Biochemist: The target is DmsG, a surface-localized dimethyl sulfoxide reductase chaperone from Shewanella, or possibly one domain of it: MKKINLTTLNELKAISNVLHSVLMIYPEAELLNQLKEQHLAKDWPRLTNSKRESQALDELSRFLKQWSDNNDELIKLKLDYGTVFYGPNTPKATPWGSTYLSPSQLLNDSSTIELKYFYAKHGINVKAESNEPIDHIGLIMAVINFLLEKMIENPSIDDYRLILTELLETHFLPWGNRCLQLAYENSESDYYKGFSNLGLEFFEFLIKAFNLQVKIRSIYR

The starting minibinder is: MTELERQLERYFQAMAEYYIEQAEDKDDEEAIERQFQRVLDHYREIVGEDADEDEVRRKFQEVLARL

Co-folded model of the target and the binder:
């Protein structure tokens, strides 16, 4: 079996950290300034070299080139985030796994309990910053980041790869693609369209790189 | 009213309706106050430190009265 090299693991870790920052909270001017200054769209690791990856980088490049530290522009971006991920009454791209995996589409269902059990079994402690359920996509990006770091630090130990594999196959990728597909379709900004597509490319690369057999689940969104 | 202001107003209306419906008993003043605080927190995330809590509360009460 091909081993994933250290350079690739570091690229995946960096991507998971950015996706955590983008998906977990309302956008902040400091993050946007940092992404612009660091030329994120130019320096993003090319994982797949697909048309969707190129489109996503074009979307982000257009957005960051035009973005200024302007209060009205920031409010507009915050409204896009809130409407897409927290839009009440008719949620567009809810960020919680149970809303996709349960016929009731409610928070904290059996899939959430299964994820809690999985984390407890492996000593993974997830802190919710604003009482978010543990199956929030942003929190899952943080767990992916943590497991990738553990793999980098412990290259002779296979356990962290196996834990990451189960997280992705069983608990996340059955619904994670659908979440970001909806976010792409329903976001107004090139910022969230671009990051939605980069997230989808990240998931596709993980499937190939880790040779994942993603469990097929019924999706109710 | 500007388009941004219209978008913010629509978002506020939808958000307030959503959180008010999460209260099991709309006559429970403490439960409604908890929902108001959640709405206020989201509004503060969007508009920042210049959010006027008294105005947000007045608008929240108008939505509550209509439901």

Structural biologist: All structures here are computer models, and their binding effects are predicted rather than measured.

Biochemist: What does L8→E do? Binder L8, in helix 1, packs against target L79.

Structural biologist: Predicted affinity is lower, and no reliable binding arrangement emerges. In this setting, a charged side chain may replace the leucine–leucine contact poorly.

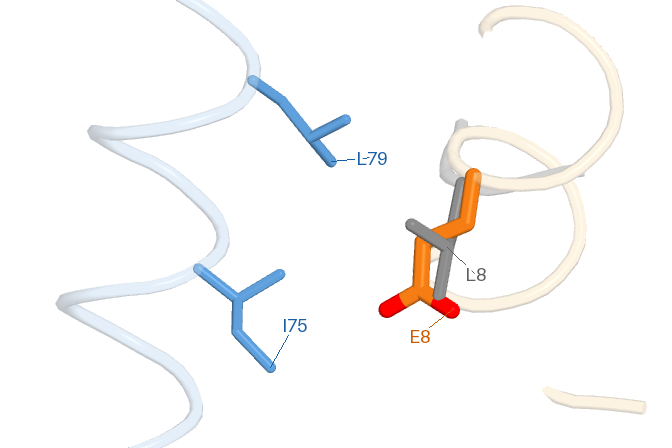
Binder L8→E near target I75 and L79, with the old side chain gray, the new one orange and target residues blue. The close-ups each come from a single predicted structure, whose polar contacts are dashed; the text goes by what most predictions agree on, which may be fewer bonds.

Biochemist: And L4→K with E17→S, both in helix 1? L4 rests on target D72, I75 and K76, while E17 grazes target N89.

Structural biologist: Computed binding goes down, and the binder's placement is uncertain. Lysine beside target K76 could be repulsive, but either substitution may be responsible.

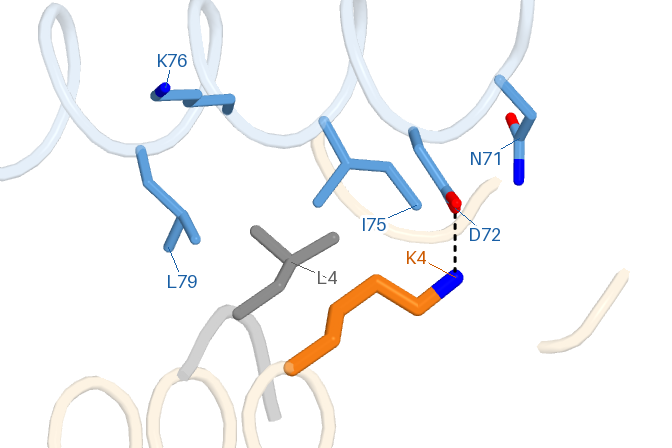
Binder L4→K with target N71, D72, I75, K76 and L79.

Biochemist: What about L8→W, again at the contact with target L79?

Structural biologist: It gives a predicted loss, with no dependable pose. Tryptophan is hydrophobic but perhaps too bulky here.

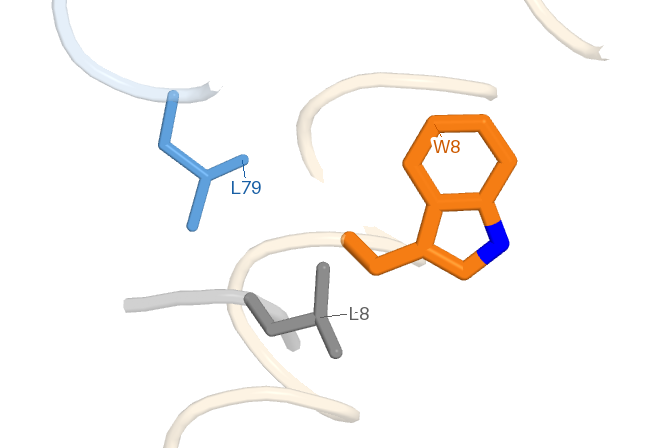
Binder L8→W beside target L79.

Biochemist: Farther along helix 1, Y18 lies against target P88. How does Y18→R fare?

Structural biologist: It brings a large predicted gain and becomes the current lead. R18 still packs on P88. Binder M15 joins it there, and binder Y11 hydrogen-bonds to the target's G87 backbone, while binder L4 and I46 lose target I75 and K78, respectively. Flexible arginine may let the helix settle better against this target loop.

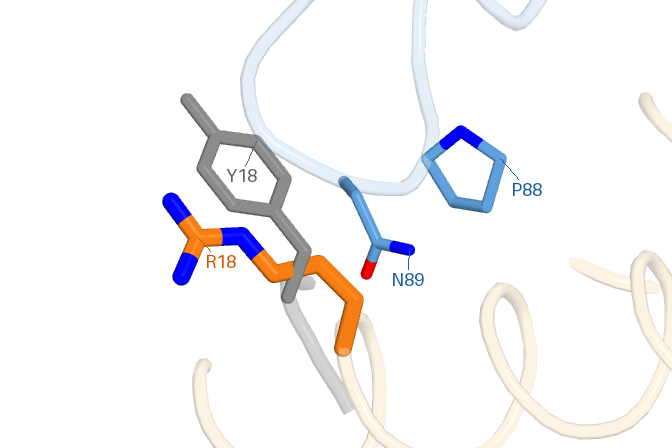
Binder Y18→R with target P88 and N89.

Biochemist: Next is K26→P, at a binder loop residue with no steady target contact.

Structural biologist: Predicted affinity is far lower, and the pose becomes unreliable. Contacts don't explain it; proline's restricted backbone might distort the loop between the helices.

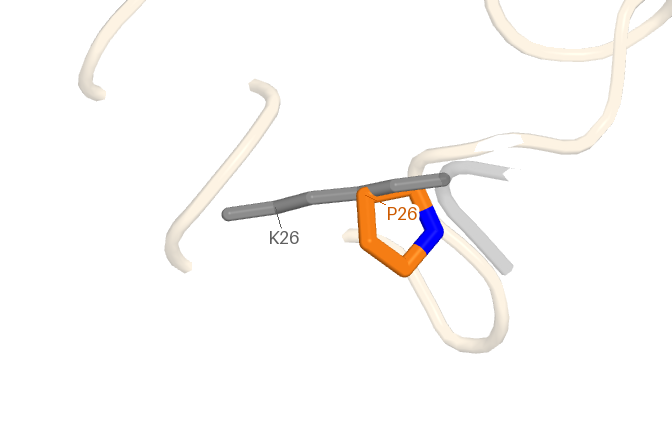
Binder K26→P laid onto the earlier design's pose, with no target residue close enough to draw.

Biochemist: How about R18→L with I46→L? R18 touches target P88, and I46, in helix 2, touches target Y26 and L79.

Structural biologist: That mutant is expected to be a weaker binder. Both leucines keep those contacts, and L46 adds packing and a backbone hydrogen bond with target K78. Losing arginine's polar tip may outweigh this, though the substitutions can't be separated.

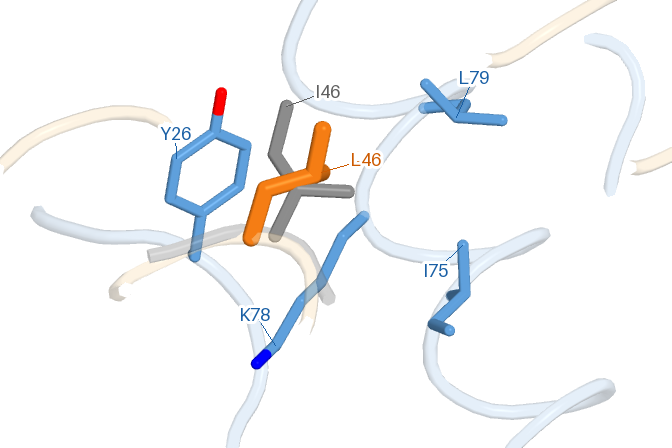
Binder I46→L with target Y26, I75, K78 and L79.

Biochemist: Take L4→E with V47→L. L4 now sits on target D72 and K76, and helix 2's V47 on target I75.

Structural biologist: The predicted loss is large. L47 keeps I75, but E4 only brushes its partners. Binder R18, Y19 and H42 gain hydrogen bonds to target Y86, while binder Y11 loses its bond to G87. Poorer packing and an acid near D72 could be the cost, as could the larger L47.

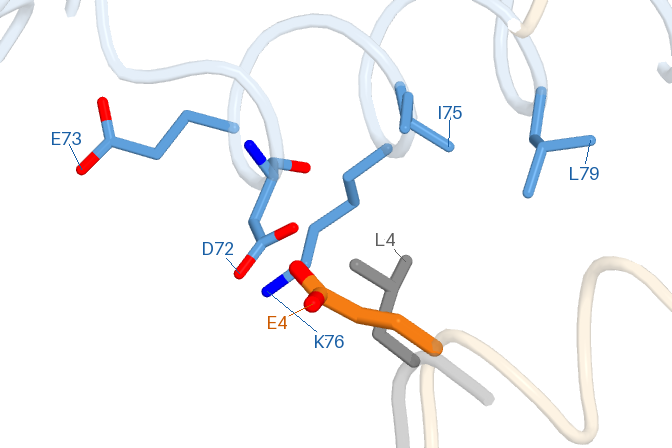
Binder L4→E with target D72, E73, I75, K76 and L79.

Biochemist: And L4→Y with E45→I? L4 contacts target D72 and K76; E45, in helix 2, packs on target Y26 and makes a backbone hydrogen bond with target K78.

Structural biologist: Computed binding goes down. Yet Y4 keeps its partners, adds target I75 and hydrogen-bonds to D72, and I45 preserves the glutamate's interactions. The contacts offer no clear explanation.

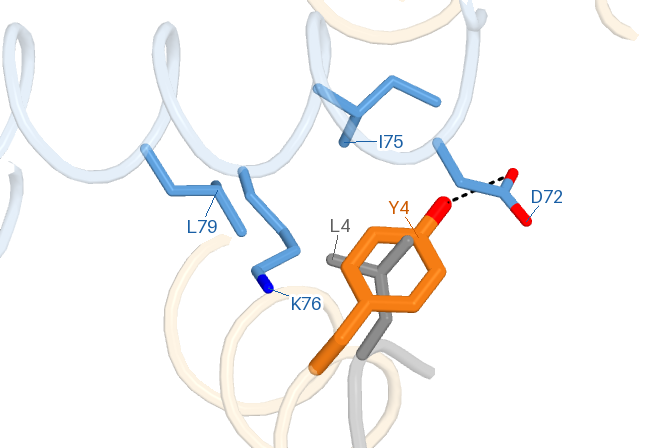
Binder L4→Y with target D72, I75, K76 and L79.

Biochemist: What of L8→Y with H42→Y? L8 meets target L79. H42, in helix 2, packs on target Y26 and Y86 and hydrogen-bonds to Y26.

Structural biologist: Predicted affinity is much lower, with no trustworthy placement. Either larger ring might crowd the interface.

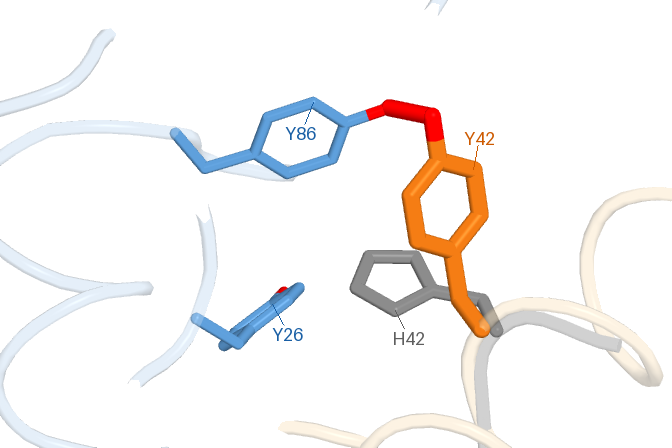
Binder H42→Y with target Y26 and Y86.

Biochemist: And H42→L alone, against those same target tyrosines?

Structural biologist: We get a predicted loss. Leucine packs on both but cannot make the hydrogen bond to Y26. Histidine's compact, polar ring probably suits this site better.

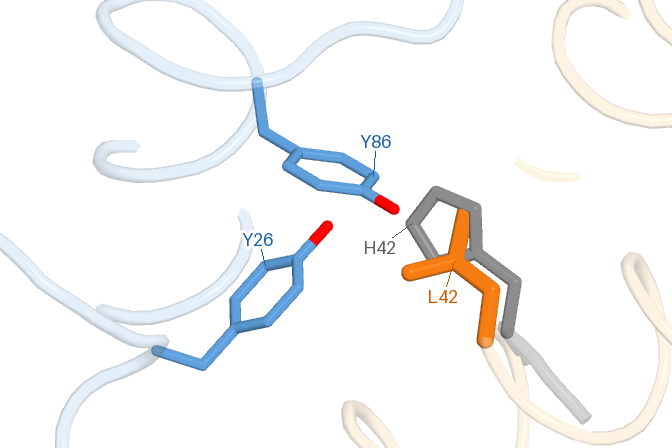
Binder H42→L with target Y26 and Y86.

Biochemist: Now E3→D with L8→E, in helix 1. E3 has no persistent target contact, and L8 lies on target L79.

Structural biologist: Predicted affinity is higher, so this becomes the current lead. The pose shifts: D3 forms a salt bridge with target K76, and E8 packs on L79. Binder L4 regains target I75, and binder Q7 reaches K76 and L79. Binder Y11 loses its hydrogen bonds to target Y26 and G87 and its packing on G82. The salt bridge may steady an arrangement that accommodates glutamate. L8→E alone lowered computed binding, but that design also lacked R18, so D3 can't take sole credit.

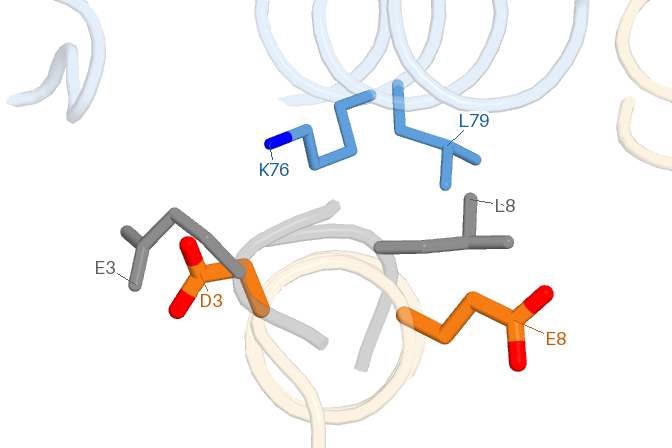
Binder L8→E and E3→D with target K76 and L79, the old binder laid onto the new pose.

Biochemist: What happens with E49→P, at a binder loop position lacking steady target contact?

Structural biologist: Computed binding is about the same, and the current lead stays. P49 makes no lasting contact either, and this loop apparently tolerates proline.

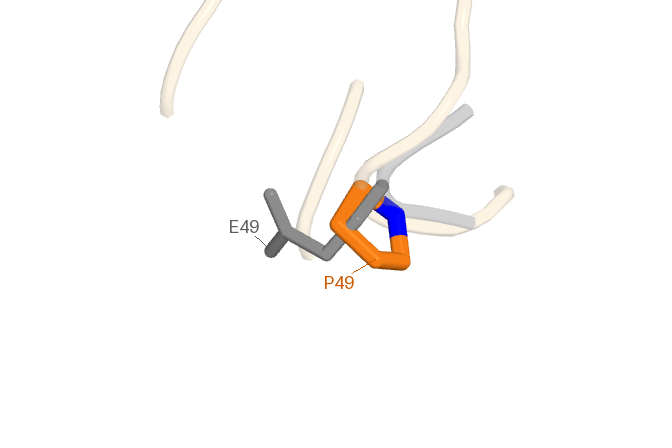
Binder E49→P, with no target residue close enough to draw.

Biochemist: And Y19→F? That helix 1 tyrosine just skims target N89.

Structural biologist: Predicted affinity hardly moves, so it isn't kept. Phenylalanine skims N89 too, suggesting the hydroxyl contributes little.

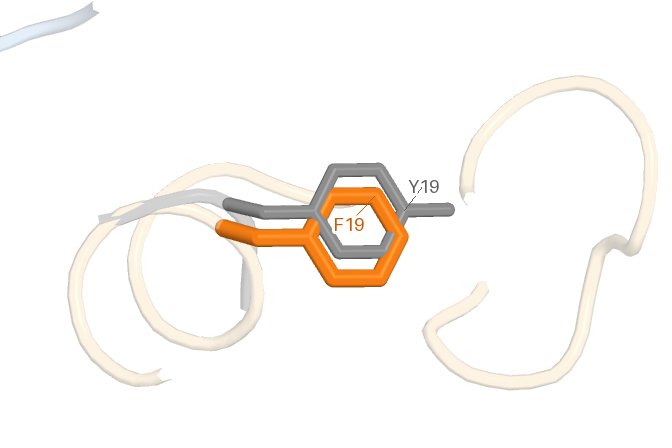
Binder Y19→F, with no target residue near enough to show.

Biochemist: Consider R18→F with H42→Q. In the current lead, R18 hydrogen-bonds to the target backbone at G82, T83, Y86, P88 and T90, and packs on N89, T90 and P91. H42 hydrogen-bonds to target Y26 and packs on Y26, G82, Y86, G87 and P88.

Structural biologist: This is expected to be a far weaker binder. F18 touches only P88, and Q42 only Y86. Binder Q22 loses its hold on target N89 and T90, though binder E45 picks up target Y26. Phenylalanine cannot donate hydrogen bonds to backbone carbonyls as arginine does, which likely matters, but the reduced contact at 42 may also contribute.

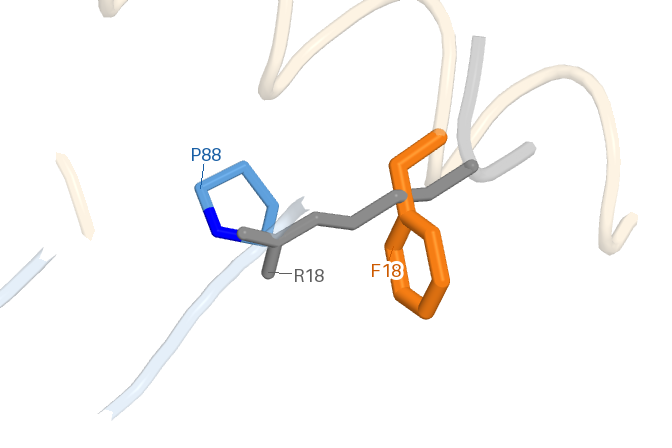
Binder R18→F with target P88, the old binder laid onto the new pose.

Biochemist: What about Q35→N with D41→V, in helix 2? Q35 hydrogen-bonds to target N89, and D41 has no stable target contact.

Structural biologist: Computed binding goes up, making this the current lead. N35 keeps the bond, and V41 still has no steady partner. Binder Y11 regains target G82, and R18 adds a hydrogen bond to the target's G87 backbone. Meanwhile, R18 stops packing on N89, and binder Q22 and H42 lose their hydrogen bonds to target N89 and Y26, respectively. The shorter amide or the removed charge might seat the loop better, but neither is isolated.

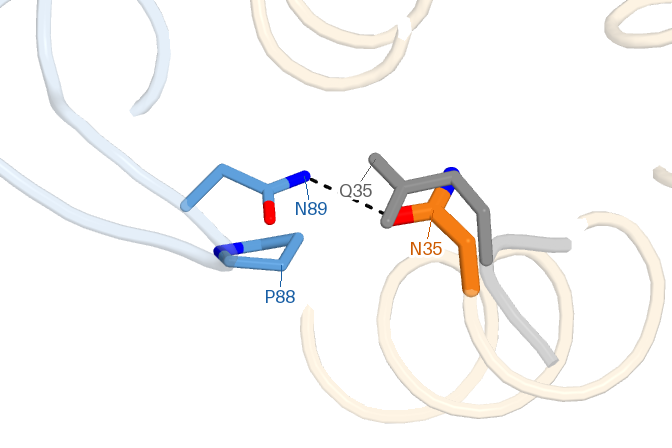
Binder Q35→N with target P88 and N89.

Biochemist: Which design comes out best overall?

Structural biologist: That last mutant, carrying E3→D, L8→E, Y18→R, Q35→N and D41→V. Its modelled interface is confident, and its predicted affinity is far higher than at the start.

Its sequence is: MTDLERQEERYFQAMAERYIEQAEDKDDEEAIERNFQRVLVHYREIVGEDADEDEVRRKFQEVLARL

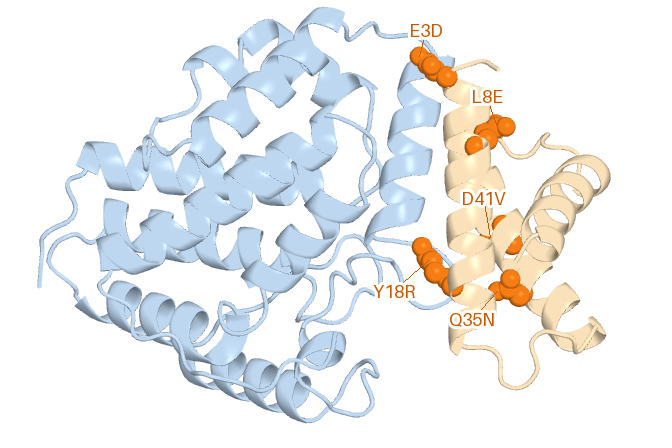
The whole final complex, with the target pale blue, the binder pale orange and side chains that differ from the start as orange spheres.

Biochemist: So what does this target want from a binder?

Structural biologist: The predictions favor arginine at binder position 18 most clearly, donating hydrogen bonds to the target backbone between G82 and T90. Around that loop, binder M15, R38 and H42 pack on P88, and the amides of binder N35 and Q22 bond to N89 and T90, respectively. Histidine is preferred at 42, although its bond to target Y26 appears dispensable.

The target's helical patch at I75 and L79 favors hydrophobic packing, supplied by binder L4, Y11, Y43, I46 and V47. Salt bridges flank the site: binder D3 to target K76, binder R10 to target E188, and binder E17 to target K92. Only the first of these arises directly from a substitution.

The predictions discourage proline at binder position 26, tryptophan at 8 and leucine at 42. With less certainty, since those substitutions come in pairs, they also discourage tyrosine at 8, tyrosine or glutamine at 42, and replacing L4 or R18. Glutamate at 8 is favored only in the company of D3 and R18.